The starting design is a nanobody, modelled with all three of its binding loops against a YHS domain-containing protein from Thermoprotei.

Target sequence: MAKIVARGSLICPVCKCSLQRLILLGSGKLLKISEVSRKVPLTIYNGLKYYFCCEDCRERFLKNPEYYINESKNVVVCPVCFAERDRGNAIKIEYQSLEVYTCGCPHCEEAFLNDPASFLETIEE

Starting nanobody: QLQLVESGGGLVQAGGSMRLSCAASRNTYFYVVGWHRQAPGKQRELVAKIFLDLTYYADSVKGRFTISRDNTKNTVYLQMNSLKVEDTAVYYCAAYSFAYNREYWGQGTQVTVSS

Backbone model:
């Protein structure tokens, strides 16, 4: 079942970074979240999919899943600039029942509000 | 600890071809692996990089150079075609891991393009 998410929101719970951002930084290419999810390591834990920047992070997660889930639970990613933030240091915007967090920069907030749909993507649950 | 060893450099005439190899001590599929070069008196510059199956090239080498990898040999290659005197430099293999926030460098291999 596909679900709508903010661009950049697929994170590695071990390194707490946006996987879409890492691929952009490493390759210079901005891939859709759905494509990123097919290129990176994955595990299913308690019925939920978790994605990682590399196999080493996946192995670390498997040794202590609850620790990394808890450590990363408040990480959010700005869909405009891909900045990773603690939820308490980001600006929440509700759009069609989706909670989207921007980095707090006026440019990013304005960009999202001008065209919210362009910063949303789909991923298979 | 990741170790990188370059090979394949040498002397070649302009218009010729050469392939550099970067042998790694472990699989680097999830590393950003790049070739950098430094000509005498110049700053080191990125030539090409590969991350997962995605490639990038500097404008000065697009269409002439191809980066590729063989994960069964833990080796990244730089195929250099249509070489110019301006391509003369020491070529370095570098790898970066986001997971470890670490950069690794080889010792370099000299490429000399004669007219």
């Amino acid at each position: 079942m596909a679900k709508i998410v903010a661009r950049g929101s697929l994170i590695c719970p071990v390194c707490k970074c946006s996987l879409q951002r890492l691929i952009l930084l490493g390759s210079g290419k901005l891939l859709k979240i759905s494509e990123v999810s097919r290129k990176v390591p994955l595990t299913i834990y308690n019925g939920l999919k978790y994605y990682f920047c590399c196999e080493d992070c996946r192995e670390r997660f498997l040794k202590n899943p609850e620790y990394y889930i808890n450590e990363s639970k408040n990480v959010v990613v700005c869909p405009v600039c891909f900045a990773e933030r603690d939820r308490g240091n980001a600006i929440k915007i509700e759009y069609q029942s989706l909670e989207v967090y921007t980095c707090g920069c006026p440019h990013c907030e304005e960009a999202f509000l001008n065209d919210p749909a362009s910063f949303l993507e789909t991923i298979e649950e | 600890q990741l170790q990188l060893v370059e090979s394949g450099g040498g002397l070649v005439q302009a218009g010729g071809s050469m392939r550099l190899s970067c042998a790694a001590s472990r699989n680097t599929y999830f590393y950003v692996v790049g070739w950098h070069r430094q000509a005498p008196g110049k700053q080191r510059e990125l030539v090409a990089k590969i991350f997962l199956d995605l490639t990038y090239y500097a404008d000065s080498v697009k269409g002439r150079f191809t980066i590729s990898r063989d994960n069964t040999k833990n080796t990244v290659y730089l195929q250099m075609n249509s070489l110019k005197v301006e391509d003369t430099a020491v070529y370095y293999c570098a790898a970066y891991s986001f997971a470890y926030n670490r950069e690794y460098w080889g010792q370099g291999t000299q490429v000399t393009v004669s007219s």

Every structure and outcome here comes from computing and comparing models of the complex, with nothing measured. Residues are numbered sequentially along each chain, without an antibody numbering scheme.

In the binder's CDR1, R26 forms a salt bridge with target D56, F30 lies against target P41, C54 and E55, and V32 meets target G26. CDR2 sits along the target's helical I23, L25, G26 and S27 and reaches its K29, L31 and K39. In CDR3, F98 covers target L22, L25 and G26, while Y100 hydrogen-bonds to target D56. Each variant makes one replacement in the reference, the best design so far.

## Variant 1: F30Y

Binder F30, resting against target P41, C54 and E55, becomes tyrosine. Which word fits this variant's predicted binding: stronger or weaker?

Prediction: Stronger. Y30 touches the same target residues, so the contacts do not explain the gain. The added hydroxyl may suit a partly polar patch while the ring preserves the fit. F30Y is carried forward in the new reference.

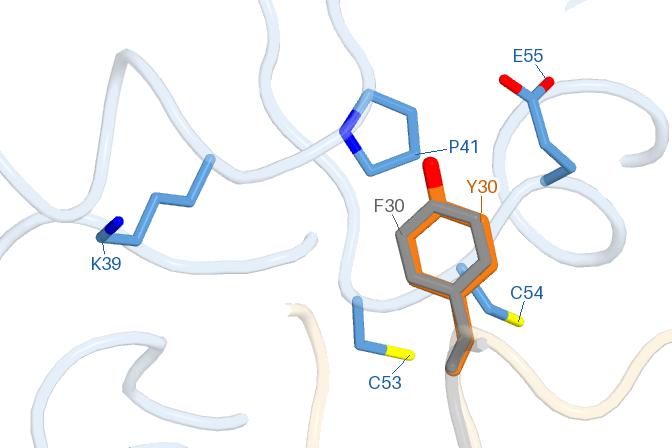
F30Y, with the old side chain in gray, the new one in orange, and target K39, P41, C53, C54 and E55 in blue. Each close-up shows one of several predicted models, with close polar atoms joined by dashes; the description keeps to bonds found in a majority of the models.

## Variant 2: T28V

Binder T28, in CDR1, has no lasting contact with the target. Can you tell me whether valine here improves the modelled affinity?

Prediction: No, affinity is steady. V28 makes no lasting contact either, so trading a hydroxyl for a methyl probably goes unnoticed by the target. The reference keeps threonine.

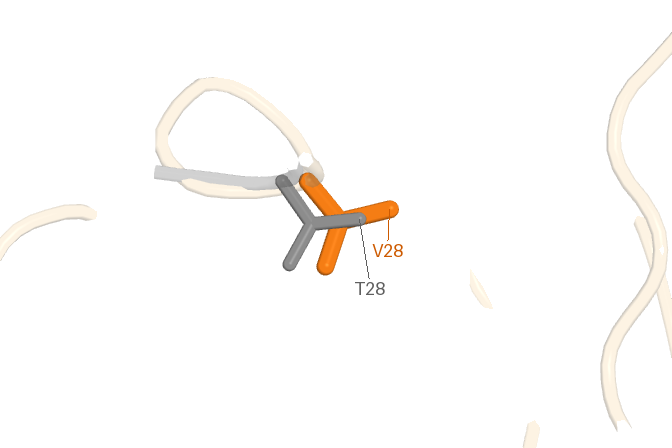
T28V, with no target residue close enough to be drawn.

## Variant 3: F51L

In CDR2, binder F51 presses against I23 and G26 of the target helix. A quick check on replacing it with leucine: gain, loss, or wash?

Prediction: A large loss. L51 still reaches both residues, but touching the same neighbours need not mean fitting them equally well. Glycine leaves the helix backbone exposed, and a flat ring probably covers that surface better than a branched chain does. F51 stays.

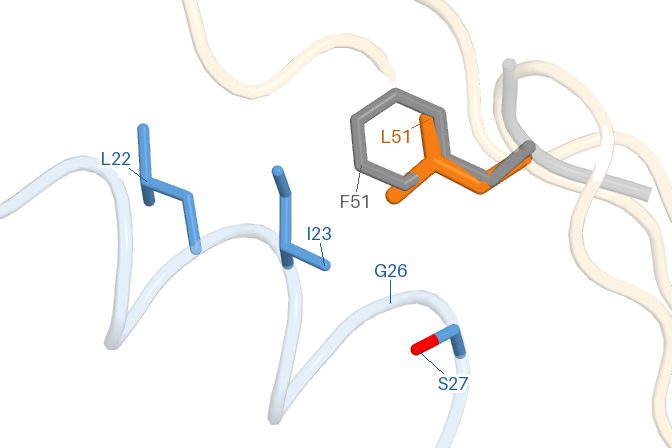
F51L beside target L22, I23, G26 and S27.

## Variant 4: D53T

Binder D53, in CDR2, forms a salt bridge with target K39. With threonine in its place, would you expect stronger or weaker binding?

Prediction: Much weaker. The binder can no longer be placed reliably on the target. Threonine has no negative charge to offer the lysine, which suggests that the salt bridge helps anchor the complex. The reference retains D53.

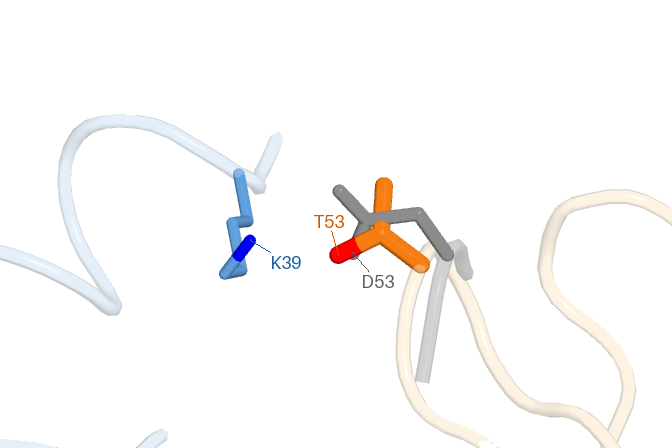
D53T laid onto the earlier design's pose, with target K39.

## Variant 5: Y30N

Return to binder Y30 and its target neighbours P41, C54 and E55. Would you say that asparagine here improves the predicted affinity?

Prediction: No, affinity drops sharply. No dependable arrangement of the complex emerges. A small amide presumably cannot supply the broad face that an aromatic ring lays against proline and cysteine. Tyrosine remains.

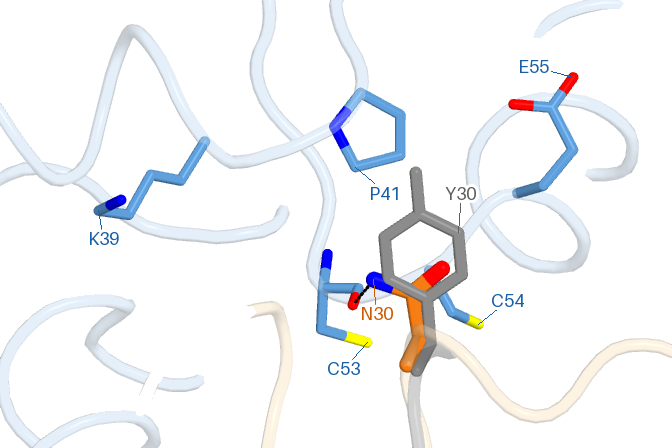
Y30N with target K39, P41, C53, C54 and E55.

## Variant 6: Y30H

Histidine puts a different ring where binder Y30 meets target P41, C54 and E55. What is your call: gain, loss, or wash?

Prediction: A large loss. The binder's position is again uncertain. Histidine is smaller and more polar than phenylalanine or tyrosine, so this patch seems to want a large, mostly nonpolar ring. The reference keeps Y30.

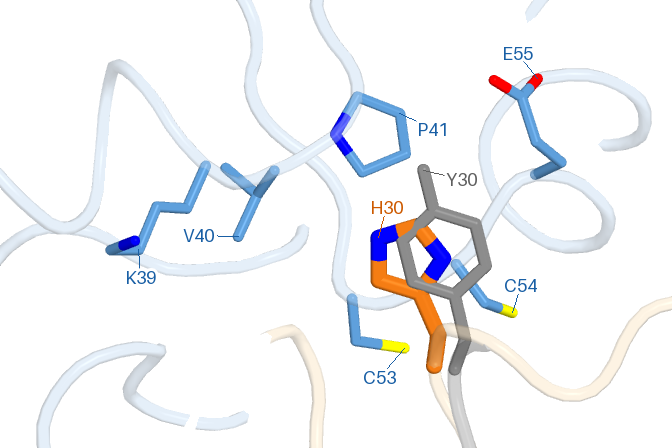
Y30H with target K39, V40, P41, C53, C54 and E55.

## Variant 7: A99I

Binder A99, in CDR3, just grazes target C53, C54 and C57. Pick the word for the modelled binding once it becomes isoleucine: stronger or weaker?

Prediction: Much weaker. I99 makes fuller contact with those cysteines, yet the design suffers. Perhaps there is little spare room, and a chain that branches next to the backbone strains the loop's fit. Alanine stays.

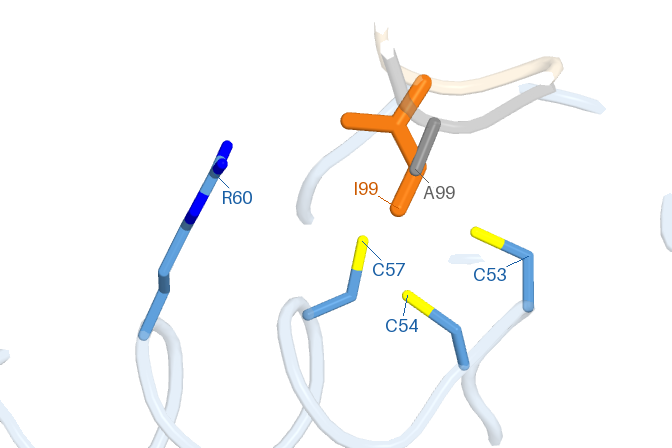
A99I near target C53, C54, C57 and R60.

## Variant 8: L52I

In the current reference, binder L52 in CDR2 leans on target I23. Could you tell me whether its isomer, isoleucine, improves the computed affinity?

Prediction: Yes, affinity improves. I52 rests against target K39 instead. Lysine has a long hydrocarbon stem beneath its charge, and the shifted branch may fit that stem well, perhaps steadying it for binder D53. L52I joins F30Y in the reference.

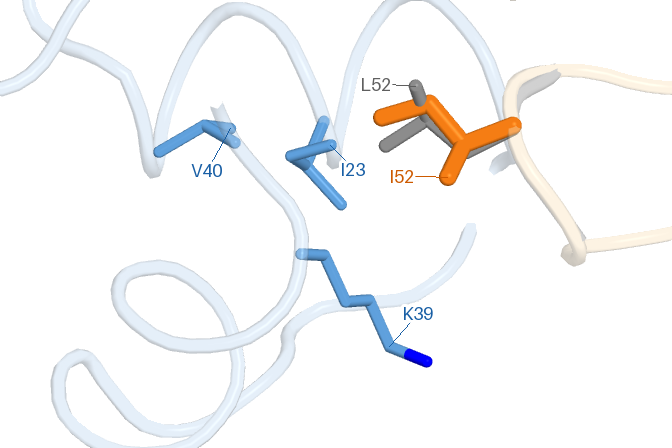
L52I beside target I23, K39 and V40.

## Variant 9: F51W

Binder F51, lying over target I23 and G26, now becomes tryptophan. Is that a gain, a loss, or a wash?

Prediction: A large loss. The complex has no trustworthy arrangement, possibly because the double ring is too bulky to seat against the helix. Since leucine also fares badly, the site appears selective for both size and shape. Phenylalanine is retained.

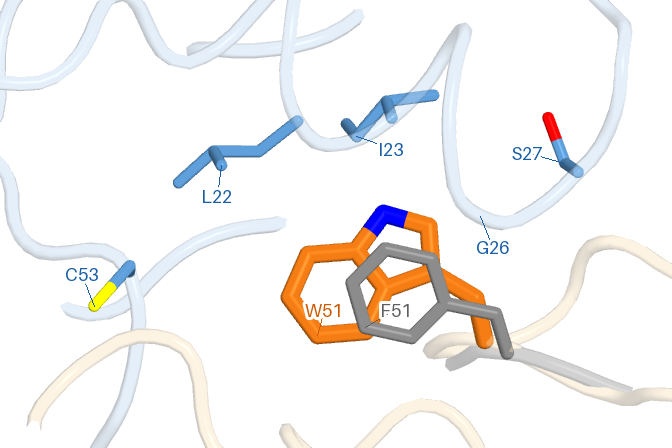
F51W with target L22, I23, G26, S27 and C53.

## Variant 10: N101K

Binder N101, in CDR3, has no regular partner on the target. Lysine brings a positive charge here, so is the expected binding stronger or weaker?

Prediction: Neither; about equal. K101 finds no regular partner either, and its charge probably stays in the solvent. The reference is unchanged.

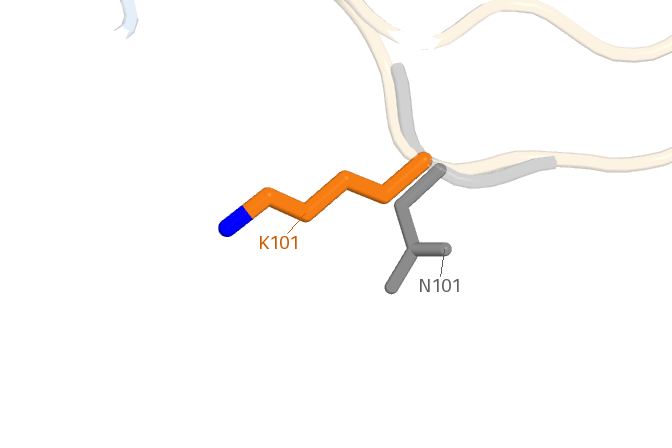
N101K, with no target residue near enough to show.

## Variant 11: R102E

Next door, binder R102 also lacks a persistent target contact. Does reversing its charge with glutamate improve the predicted affinity?

Prediction: No, affinity holds steady. E102 likewise fails to engage the target, which suggests that charge on this stretch of CDR3 matters little to the interface. The reference keeps arginine.

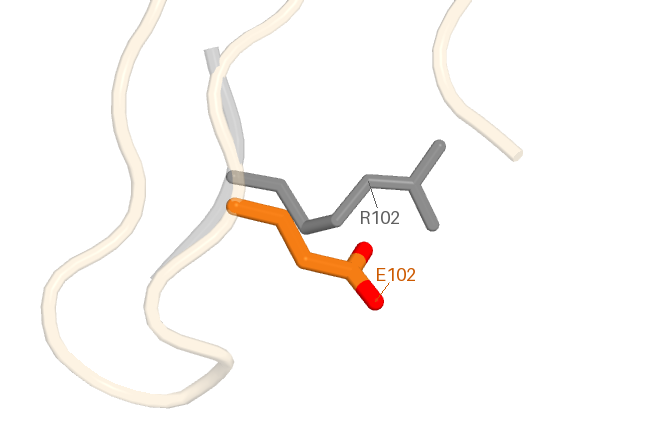
R102E, with no target residue within drawing range.

## Variant 12: A99W

Binder A99 lightly brushes target C15, C53, C54 and C57 in the present reference. A quick check on tryptophan here: gain, loss, or wash?

Prediction: Loss. W99 spreads across target V14, C15, C54, C57 and R60. As with isoleucine, extra contact brings no benefit, and accommodating the bulk may cost more than the new surface returns. A99 stays.

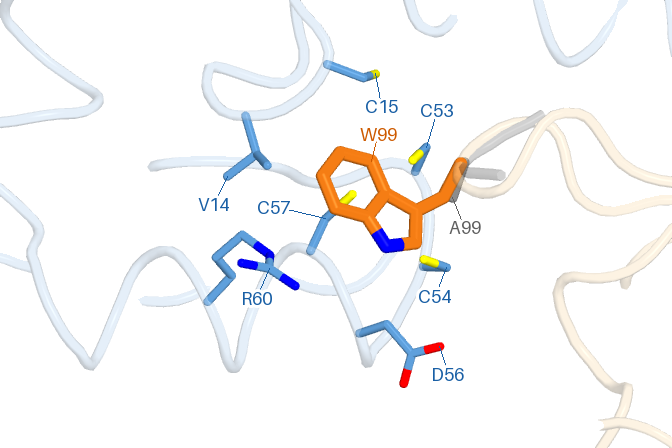
A99W among target V14, C15, C53, C54, D56, C57 and R60.

## Variant 13: I52D

Binder I52 lies against target K39, and the replacement is a negatively charged aspartate. Which describes the modelled binding: stronger or weaker?

Prediction: Much weaker. The binder finds no convincing placement. Although a lysine is close by, this position probably serves to cover nonpolar surface, and another acid beside binder D53 may add repulsion. Isoleucine remains.

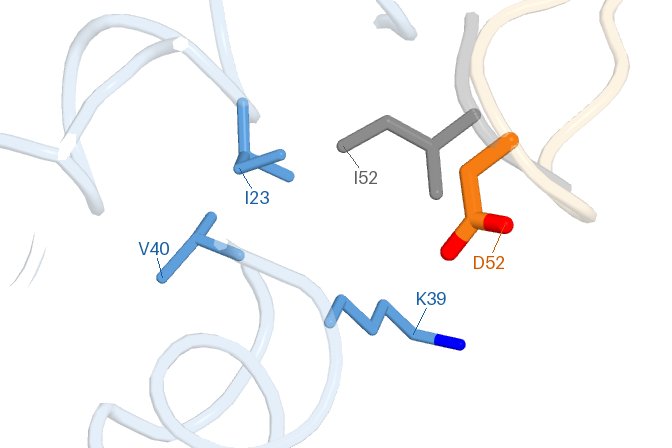
I52D laid onto the earlier design's pose, with target I23, K39 and V40.

## Variant 14: Y56V

Binder Y56, in CDR2, makes only glancing contact with target S27. Would you tell me whether valine improves the expected affinity?

Prediction: No, affinity is steady. V56 settles against S27, while binder V32 loses its contact with target G26 and binder K49 loses its contact with S27. These shifts may cancel out. The reference retains Y56.

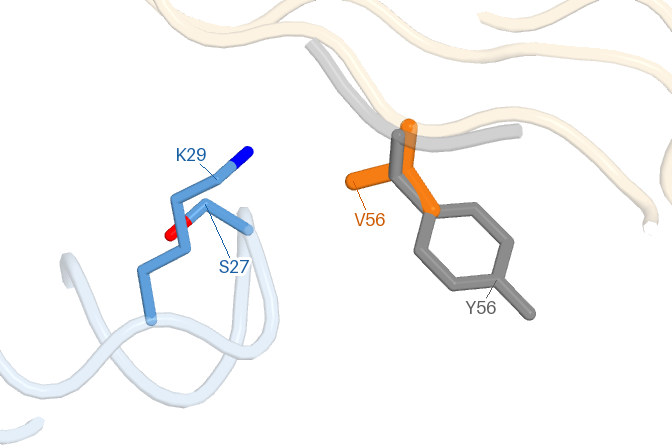
Y56V near target S27 and K29.

## Variant 15: V32S

Binder V32, in CDR1, sits against target G26. With serine there, do you expect a gain, a loss, or a wash?

Prediction: Loss. S32 keeps the contact and hydrogen-bonds to the G26 backbone, and binder F51 now touches target S27. However, binder K49 loses its own hydrogen bond to G26. The variant seems to trade one bond for another while giving up nonpolar surface. V32 stays.

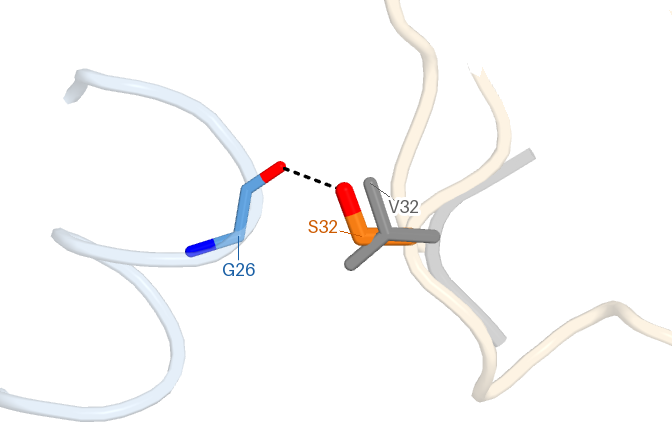
V32S beside target G26.

## Variant 16: T28V

Binder T28 still has no lasting target contact in the reference that includes L52I. If it becomes valine in this setting, is predicted binding stronger or weaker?

Prediction: Neither; about equal. V28 again forms no stable contact, consistent with a position outside the working interface. The replacement is not carried forward.

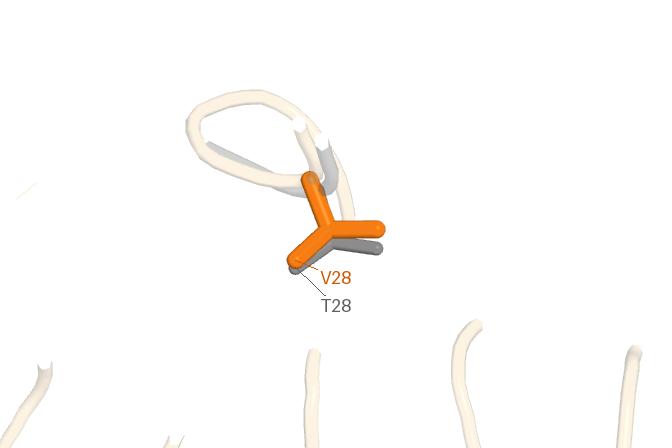
T28V, with no target residue close enough to appear.

## Variant 17: F98N

Binder F98, in CDR3, covers L22, L25 and G26 on the target helix. Can you say whether asparagine improves the computed affinity?

Prediction: No, affinity is about the same. N98 touches only L22, and binder K49 loses its hydrogen bond to the target's G26 backbone. The contacts do not explain this tolerance, though the ring may contribute less than its position suggests. The reference keeps F98.

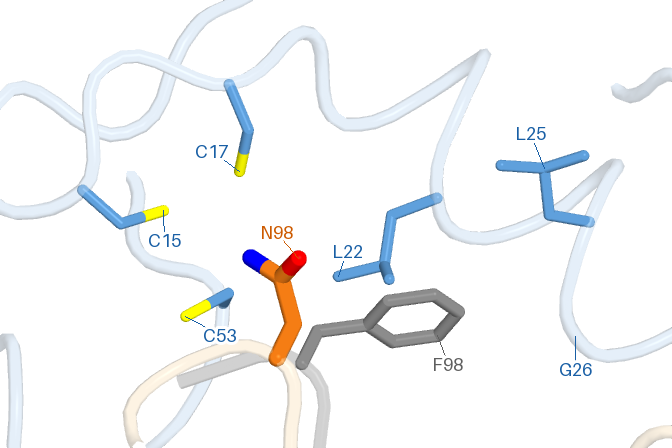
F98N with target C15, C17, L22, L25, G26 and C53.

## Variant 18: V32Q

Glutamine replaces binder V32 where it meets target G26. What do you make of this one: gain, loss, or wash?

Prediction: A large loss. The binder's placement becomes unreliable. A long polar chain may crowd the close approach to the helix, and together with serine it points to a preference for something compact and nonpolar. Valine is kept.

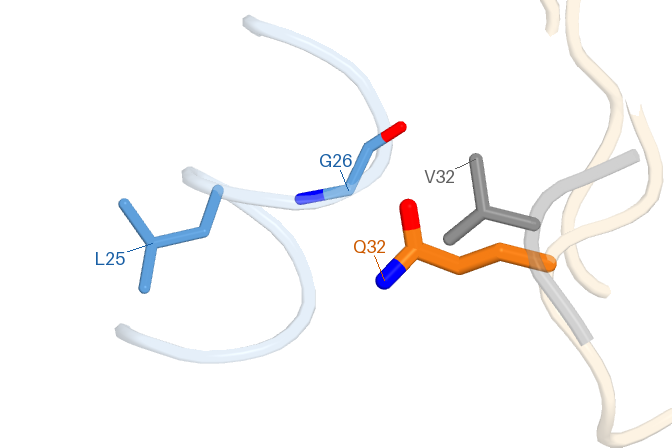
V32Q beside target L25 and G26.

## Variant 19: D53Q

Binder D53, the salt-bridge partner of target K39, becomes glutamine. Choose the word for its predicted binding: stronger or weaker?

Prediction: Much weaker. No well-defined complex results. Glutamine can form hydrogen bonds but is neutral, like threonine, which strengthens the inference that the negative charge matters. D53 stays.

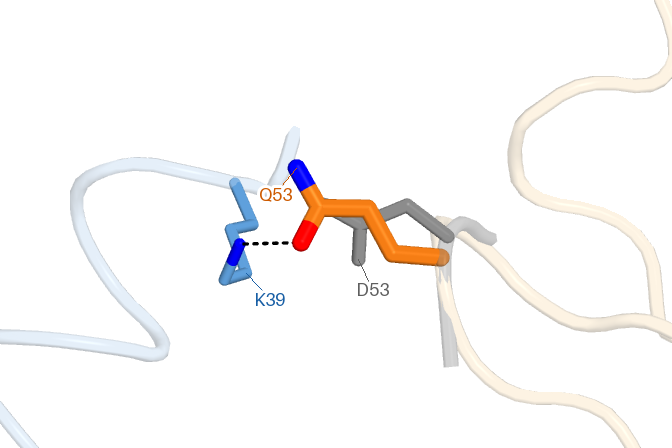
D53Q with target K39.

## What this target wants

The best design overall is variant 8, which carries F30Y and L52I. It is predicted to bind far better than the starting nanobody, and its interface is modelled with confidence.

Final nanobody: QLQLVESGGGLVQAGGSMRLSCAASRNTYYYVVGWHRQAPGKQRELVAKIFIDLTYYADSVKGRFTISRDNTKNTVYLQMNSLKVEDTAVYYCAAYSFAYNREYWGQGTQVTVSS

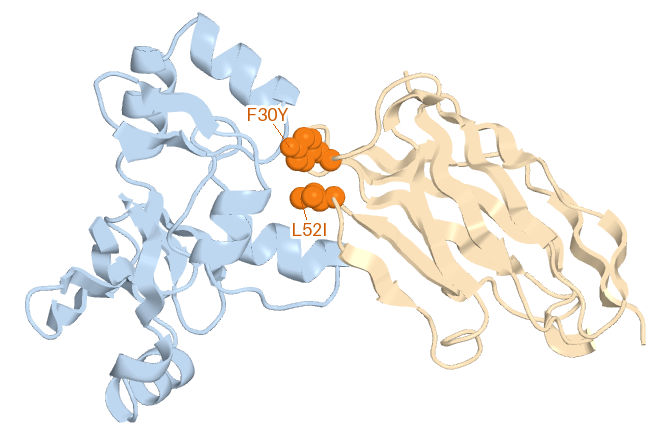
The whole final complex, with the target in pale blue, the binder in pale orange, and the side chains changed by F30Y and L52I as orange spheres.

The predictions favor a large aromatic ring at binder position 30, preferably tyrosine, against target P41, C54 and E55. Around target G26 they favor a compact, nonpolar valine at binder position 32 and phenylalanine at 51. Target K39 appears best served by a pair of binder residues, with I52 supplying nonpolar contact and D53 the opposite charge.

Binder K49, T55 and Y100 add hydrogen bonds to target G26, K29 and D56 respectively, and binder L54 nestles among target I23, S27, L31 and K39, though no variant tests these positions. The starting salt bridge from binder R26 is absent in the final model. Binder positions 28, 56, 98, 101 and 102 tolerate the replacements tried without benefiting.

On the binder, the predictions argue against smaller polar residues at 30, polar ones at 32, leucine or tryptophan at 51, an acid at 52, a neutral residue at 53, and added bulk at 99, where alanine fares better than the larger side chains that touch more of the target.